# Nanobody variants against a Leuconostoc ATP-binding cassette domain-containing protein

The target is an ATP-binding cassette domain-containing protein from Leuconostoc.

Target sequence: MPDGFISVPQFTELLSDSMQNNIVFGRDLDEQRYRELIDMLALTDIANKDGKIAIEKLSGGQKQRIALARALYQMPQVLFLDEAFSALDTQLATKILNYVAAMTDLTVVLVTHQANQLPKNFSIFELANHQLGRVG

Starting nanobody, numbered sequentially along the chain: EVKLVESGGGLVQPGGSLRLSCAASGSISSFHLMGWYRQTPGKQRDLVADINKYGKTNYGDSVKGRFTISRDNTKNTVYLQMNSLKPEDTAVYYCYGFKSVEDDYWGQGTQVTVSS

In silico complex, binder last:
């Protein structure tokens, strides 16, 4: 795949490692970029704890926000989200989608069963019988 | 925390202009996104325009080319210049500020009415 395409699955495996290493994930550290993402996604409290994140103590929604931070850190041109918000409450998912939809030079493709809560600037398509049809 | 207060709404004839202001009680420099939404009775709030902390703007399709959002961090104020107003622009306009997924703010709203 081109460098500009990133896919975020519904369930992402996290490392038994620091928050920073989970998000930076072997790339060069950009302190401003990292801090901005953990601040925006409300991950600062987890990130401030020393040592490895306790994966077994994270909610599904916290795991999904960390996976999204990892993807956004890479500055993709296309972000593919496959049920990546399924563990977030409605208000939280809406806020994240509004922020992501406002980013320049980013195309977002979201596969979800919760289309009624999407920002209005999303084109809505339904997959039925292996065919894609626009429904809103 | 931070309080957002809208002003500049009112009654205007079709084709007219209004400028909305959203004054914040504190610094807006740390807000990742600020914007304007509008709501008609019985409907959800619709995005009108937003602007991120780096000045990049995004507009709803129905207002592109007619509305302009701007942000002045030194005055802690966000503006919406609305030109070529149409009856369908009639709504309550809300200012919105986003610091993080756990820390966002809404204003109380200001009525804009476009009618003869």
């Amino acid at each position: 795949m081109p460098d500009g395409f990133i896919s975020v699955p519904q369930f992402t495996e996290l490392l038994s490692d620091s928050m920073q290493n989970n998000i930076v994930f072997g790339r060069d550290l950009d302190e401003q970029r990292y801090r901005e993402l953990i601040d925006m996604l409300a991950l600062t409290d987890i990130a401030n704890k020393d040592g490895k994140i306790a994966i077994e103590k994270l909610s599904g929604g916290q795991k999904q926000r960390i996976a999204l931070a990892r993807a956004l850190y890479q500055m993709p041109q296309v972000l593919f989200l496959d049920e990546a918000f399924s563990a977030l409450d409605t208000q939280l998912a809406t806020k994240i989608l509004n922020y992501v939809a406002a980013m320049t030079d980013l195309t977002v493709v979201l596969v979800t069963h919760q289309a009624n809560q999407l920002p209005k600037n999303f084109s809505i398509f339904e997959l039925a019988n292996h065919q894609l049809g626009r429904v809103g | 925390e931070v309080k957002l207060v809208e002003s500049g709404g009112g009654l205007v004839q079709p084709g007219g202009s209004l400028r909305l202001s959203c004054a914040a009680s504190g610094s807006i420099s740390s807000f990742h996104l600020m914007g304007w939404y509008r709501q008609t009775p019985g409907k959800q709030r619709d995005l009108v325009a937003d602007i991120n902390k780096y000045g990049k703007t995004n507009y709803g399709d129905s207002v592109k080319g007619r509305f302009t959002i701007s942000r002045d961090n030194t005055k802690n104020t966000v503006y919406l210049q609305m030109n070529s107003l149409k009856p369908e622009d009639t709504a309550v306009y809300y200012c919105y500020g986003f610091k993080s997924v756990e820390d966002d703010y809404w204003g109380q709203g200001t009525q804009v009415t476009v009618s003869s």

All structures and binding changes described here are computed predictions, not measurements.

## Trial 1: E to D at position 102

The binder's E102, in CDR3, rests against target loop residue A42. According to the prediction, shortening it to D makes the binder no better or worse at holding the target. D102 keeps the charge and the A42 contact, so side-chain length seems to matter little here. The starting design remains the parent sequence.

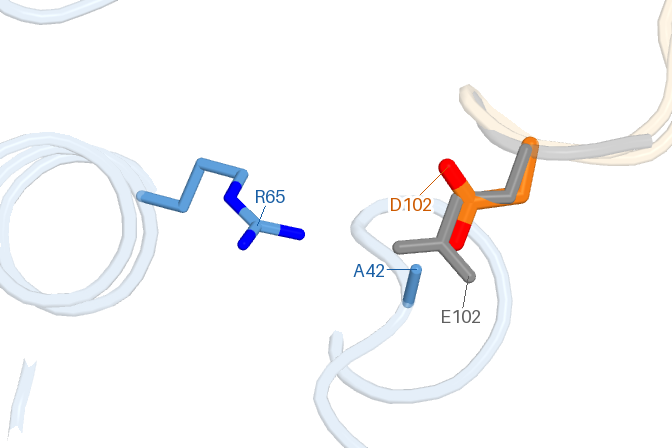
E to D at position 102 near target A42 and R65, with the old side chain gray, the new one orange and target residues blue. These views use one predicted model apiece and draw its polar contacts as dashes; the text follows the consensus of the predictions, so the two can differ.

## Trial 2: H to L at position 32, F to Q at position 98, V to F at position 101

Binder H32, in CDR1, touches target E36, M40 and Y99 and hydrogen-bonds to D39. In CDR3, F98 lies against target M40 and Y99, while V101 contacts M40, L41, A42, L92 and I96. Judged against the parent sequence, these changes confer diminished predicted binding and are dropped. The variant has no reliable placement on the target, and no single change can be blamed.

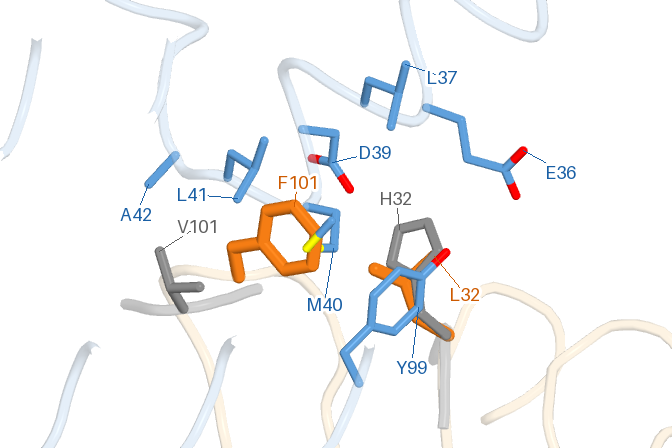
V to F at position 101 and H to L at position 32, overlaid on the parent's pose near target M40, L41 and Y99.

## Trial 3: N to P at position 52, F to W at position 98, V to I at position 101

Binder N52, in CDR2, has no stable contact. F98 meets target M40 and Y99, and V101 occupies the hydrophobic site around target L41, L92 and I96. Following these changes, predicted binding is enhanced, and the variant becomes the parent sequence.

P52 touches target A102, and W98 adds target K95 to the M40 and Y99 contacts. I101 lies against target L41, L92, K95 and I96, retaining backbone hydrogen bonds to M40 and K95. Binder K56 gains a backbone hydrogen bond to target A102, while binder D46 loses its salt bridge to target K120 and binder D104 no longer packs against target K95. Fuller nonpolar packing may explain the gain, but the changes share the credit.

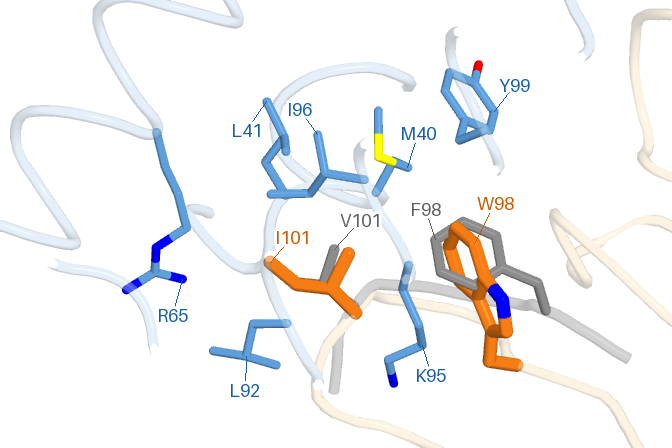
V to I at position 101 and F to W at position 98, with target M40, L41, L92, K95, I96 and Y99.

## Trial 4: K to R at position 56

Binder K56, in CDR2, touches target T104 and forms a backbone hydrogen bond with A102. With R in its place, interaction with the target is predicted to be favored, and the change is carried forward. R56 keeps these contacts, and binder D61 gains a salt bridge to target K120. Arginine offers more hydrogen-bond donors with the same charge, although the local contacts do not clearly explain the gain.

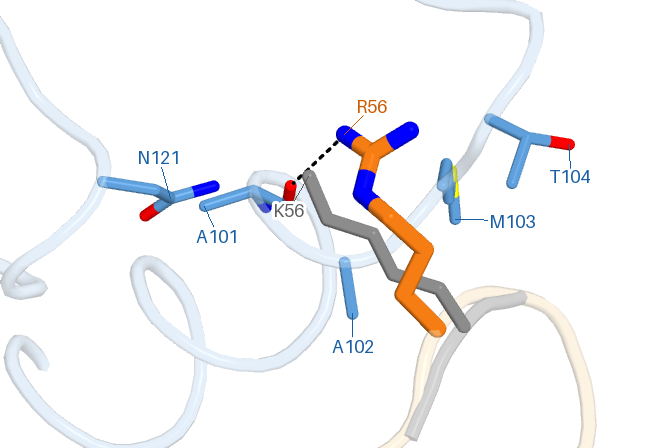
K to R at position 56 beside target A101, A102, M103 and T104.

## Trial 5: W to Q at position 98

Binder W98 lies against the target's helical residues M40, K95 and Y99. According to the prediction, Q makes the binder far worse at holding the target, so W stays. No dependable complex emerges. A smaller polar amide probably cannot cover this largely nonpolar patch as the rings of F and W do.

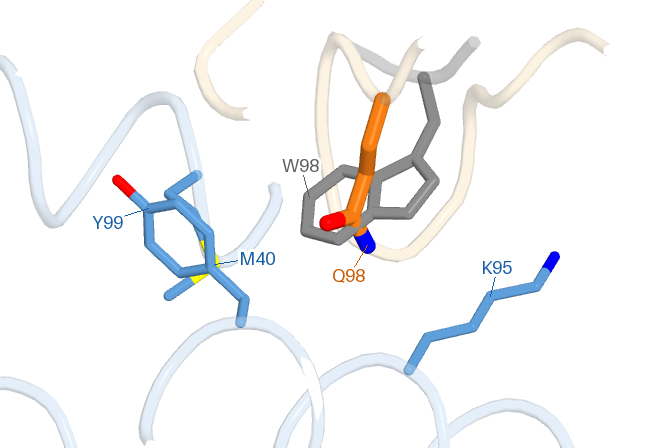
W to Q at position 98 with target M40, K95 and Y99.

## Trial 6: L to W at position 33

Binder L33, in CDR1, makes no consistent contact in the parent sequence. Judged against that parent, W confers improved predicted binding and is adopted. W33 lies against target N98, Y99 and A102. The broad indole ring likely reaches a helix face that leucine leaves mostly uncovered.

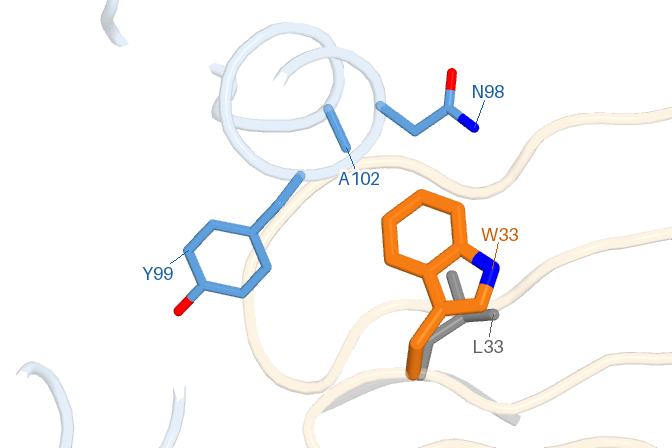
L to W at position 33 with target N98, Y99 and A102.

## Trial 7: E to W at position 102

In the parent sequence, binder E102 touches target A42 and forms a salt bridge with R65. Following the change to W, predicted binding is greatly reduced, and E is retained. The variant's position on the target is uncertain. Since D was tolerated earlier, the likely causes are the lost negative charge, the added bulk or both.

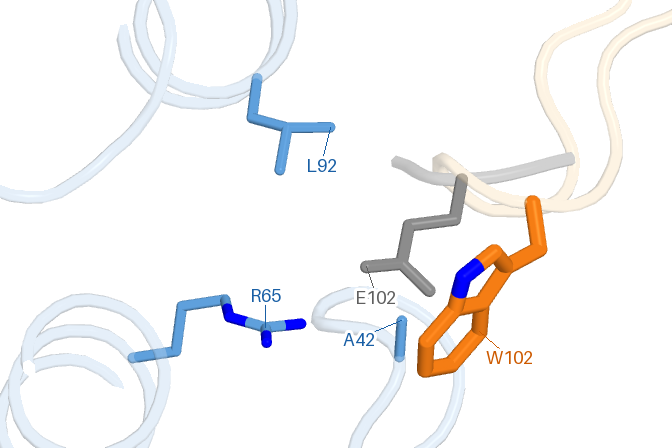
E to W at position 102, overlaid on the parent's pose near target A42, R65 and L92.

## Trial 8: G to F at position 55, S to Y at position 100, I to W at position 101

Binder G55, in CDR2, only grazes target A102, M103 and T104. S100 contacts target M40 and A42, and I101 fills the site at target L41, L92 and I96. In this variant, interaction with the target is predicted to be strongly disfavored, and the parent sequence stands. No credible binding mode is found. The added rings may crowd the interface, though their effects cannot be separated here.

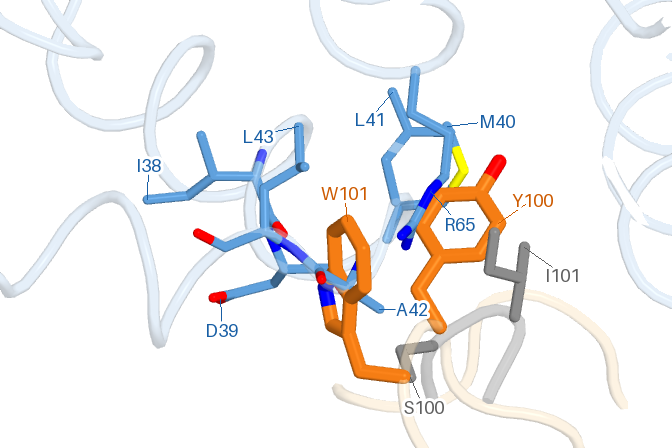
I to W at position 101 and S to Y at position 100, overlaid on the parent's pose near target M40, L41, A42 and R65.

## Trial 9: K to F at position 53, R to Y at position 56, Y to N at position 96

Binder K53, in CDR2, forms a salt bridge with target E36. R56 now hydrogen-bonds to the backbone of target A101 as well as A102 and touches T104, while Y96, in CDR3, brushes target K95. According to the prediction, these changes make the binder far worse at holding the target, and none is kept. The complex is not reliably modelled. Losing the basic side chains may contribute, but this trial isolates no cause.

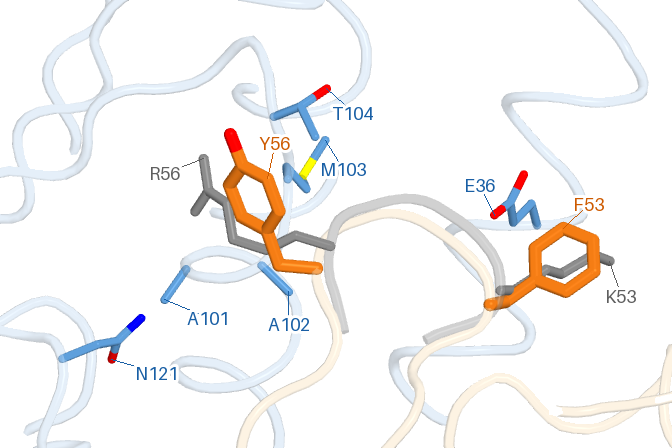
R to Y at position 56 and K to F at position 53, with target E36, A101, A102 and T104.

## Trial 10: G to L at position 55

Binder G55 sits at the edge of contact with target A102, M103 and T104. Judged against the parent sequence, L confers greatly diminished predicted binding and is rejected.

L55 touches target Y99, A102 and M103. Binder H32 gains contacts with target E36 and D39, as does I101 with target R65, but binder W33 loses target A102 and S100 loses target M40. The new side chain appears to push the binder out of its previous fit, so added contacts need not help.

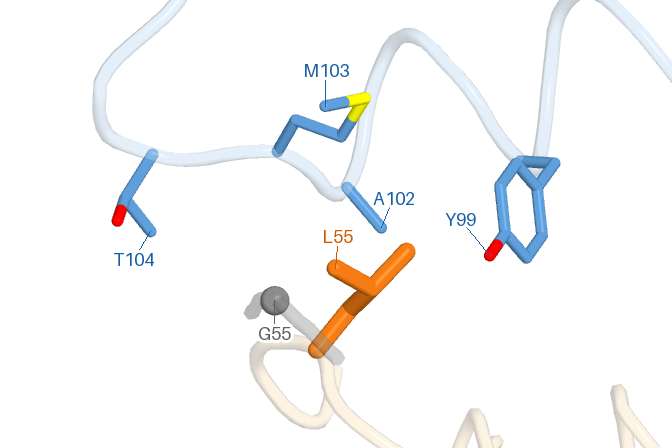
G to L at position 55 with target Y99, A102, M103 and T104.

## Trial 11: H to L at position 32

Binder H32 rests on target M40 and Y99. Following the change to L, predicted binding is sharply reduced, so H remains. L32 keeps only the M40 contact, and neighboring W33 loses its hold on target N98, Y99 and A102. The flat histidine ring may both fit against Y99 and help position W33.

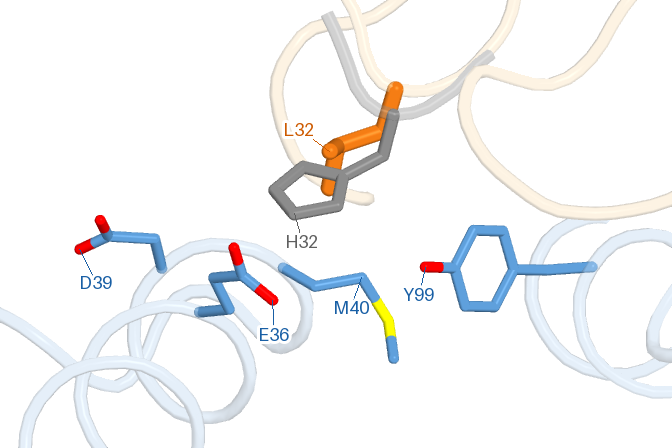
H to L at position 32 with target E36, D39, M40 and Y99.

## Trial 12: Y to V at position 54

Binder Y54, in CDR2, touches and hydrogen-bonds to target E36. With V here, interaction with the target is predicted to be essentially unaffected, and the parent sequence is unchanged. V54 makes no lasting contact, while binder H32 gains a hydrogen bond to E36. The tyrosine contact seems dispensable, perhaps because H32 compensates.

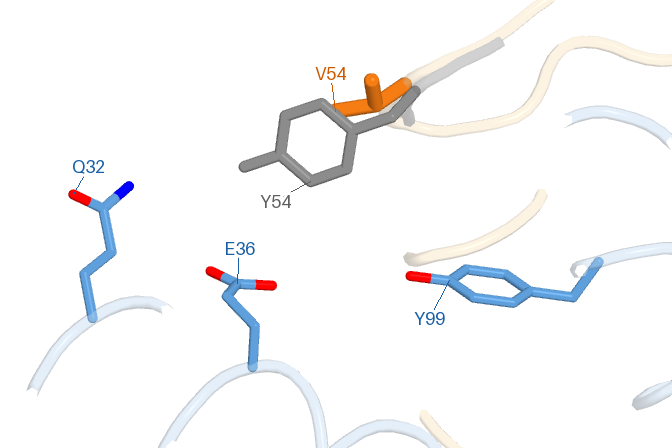
Y to V at position 54 with target Q32, E36 and Y99.

## Trial 13: G to A at position 55

Binder G55 lightly contacts target A102, M103 and T104. According to the prediction, A makes the binder far worse at holding the target, so G stays. A55 touches target A102, which binder W33 and P52 both lose, while binder H32 gains a hydrogen bond to target E36. As with L, the side chain may obstruct close approach, or the loop may need a backbone conformation that favors glycine.

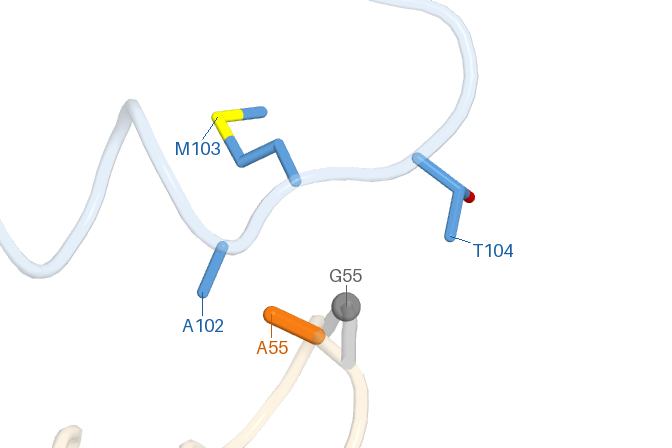
G to A at position 55 with target A102, M103 and T104.

## Trial 14: I to F at position 101

Binder I101 nestles among target L41, L92, K95 and I96. Judged against the parent sequence, F confers greatly diminished predicted binding and is discarded. The variant finds no well-defined position on the target. The site accommodates V and I but probably lacks room for a ring, consistent with the combined changes that placed F or W here.

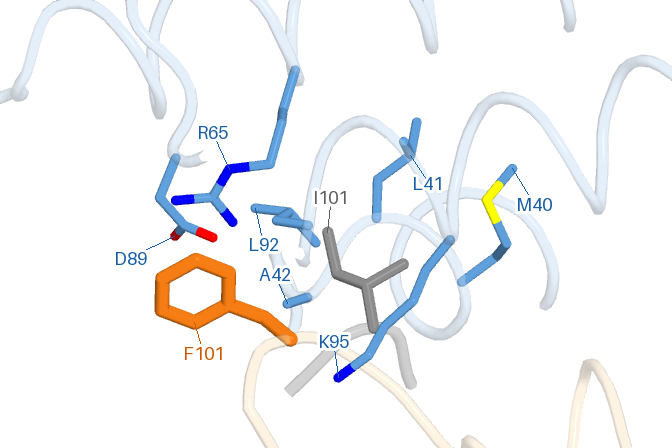
I to F at position 101 with target M40, L41, L92 and K95.

## Trial 15: K to H at position 53

Binder K53 pairs with the carboxylate of target E36. Following the change to H, predicted binding is greatly reduced, and K is retained. H53 has no stable target contact. Shorter and mostly uncharged at neutral pH, histidine probably cannot replace the salt bridge, which F in trial 9 could not form either.

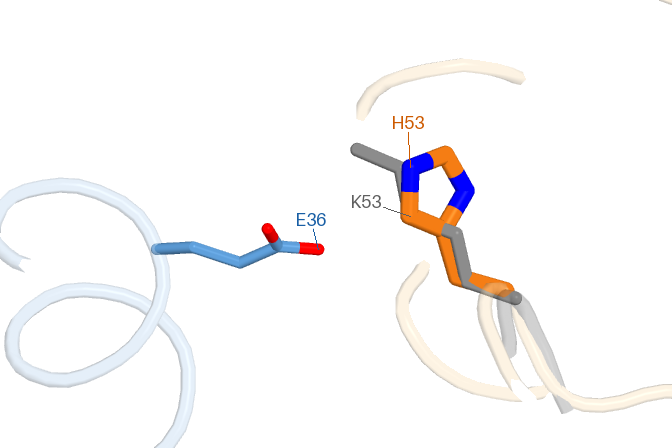
K to H at position 53 with target E36.

## Trial 16: R to S at position 56, Y to E at position 96, W to I at position 98

Binder R56 engages target A101, A102 and T104, Y96 skims target K95, and W98 covers target M40, K95 and Y99. In this variant, interaction with the target is predicted to be strongly disfavored, and the changes are dropped. No trustworthy complex is obtained. Losing the ring at position 98 may contribute, as with Q, but the effects are not separable.

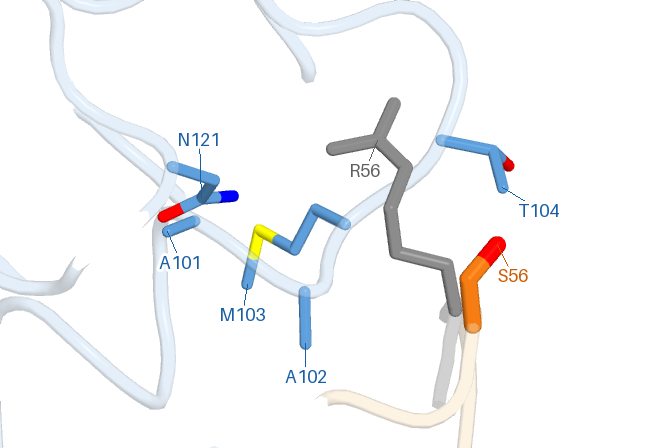
R to S at position 56 with target A101, A102, M103 and T104.

## Final design

The best design is the trial 6 variant, which differs from the start by W33, P52, R56, W98 and I101. Its modelled interface is confident, and its predicted binding is far better than that of the starting nanobody.

Final sequence: EVKLVESGGGLVQPGGSLRLSCAASGSISSFHWMGWYRQTPGKQRDLVADIPKYGRTNYGDSVKGRFTISRDNTKNTVYLQMNSLKPEDTAVYYCYGWKSIEDDYWGQGTQVTVSS

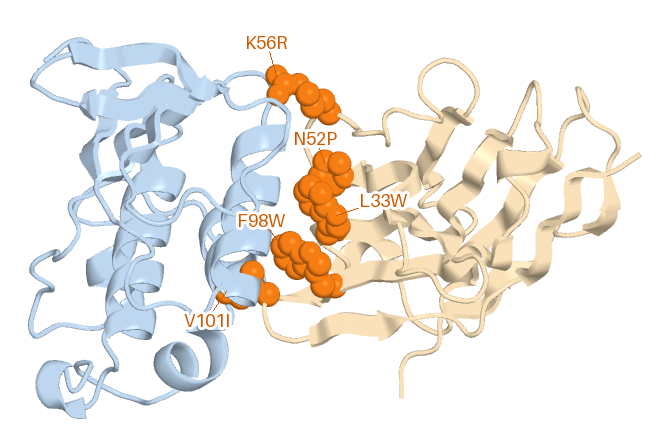
The final complex, with the target pale blue, the binder pale orange and side chains that differ from the start as orange spheres.

## What the predictions favor

The predictions favor rings over the target's helical surface: binder H32 against target M40 and Y99, W33 against N98, Y99 and A102, and an aromatic residue at binder position 98 against M40, K95 and Y99. The target's L41, L92 and I96 site suits a branched aliphatic residue at binder position 101. W98, I101 and P52 are supported as improvements only as a group.

Around this core, the predictions favor complementary charges, with binder K53 facing target E36 and an acidic residue at binder position 102 near target R65. Binder D104 also pairs with target K95, although it is never varied. R is preferred to K at binder position 56, beside target A101, A102 and T104, while position 54 tolerates V in place of Y.

Binder position 55 is best left as glycine, since even a methyl group is strongly disfavored. The other changes to avoid are L at position 32, H at 53, Q at 98, a bulky ring at 101 and W at 102.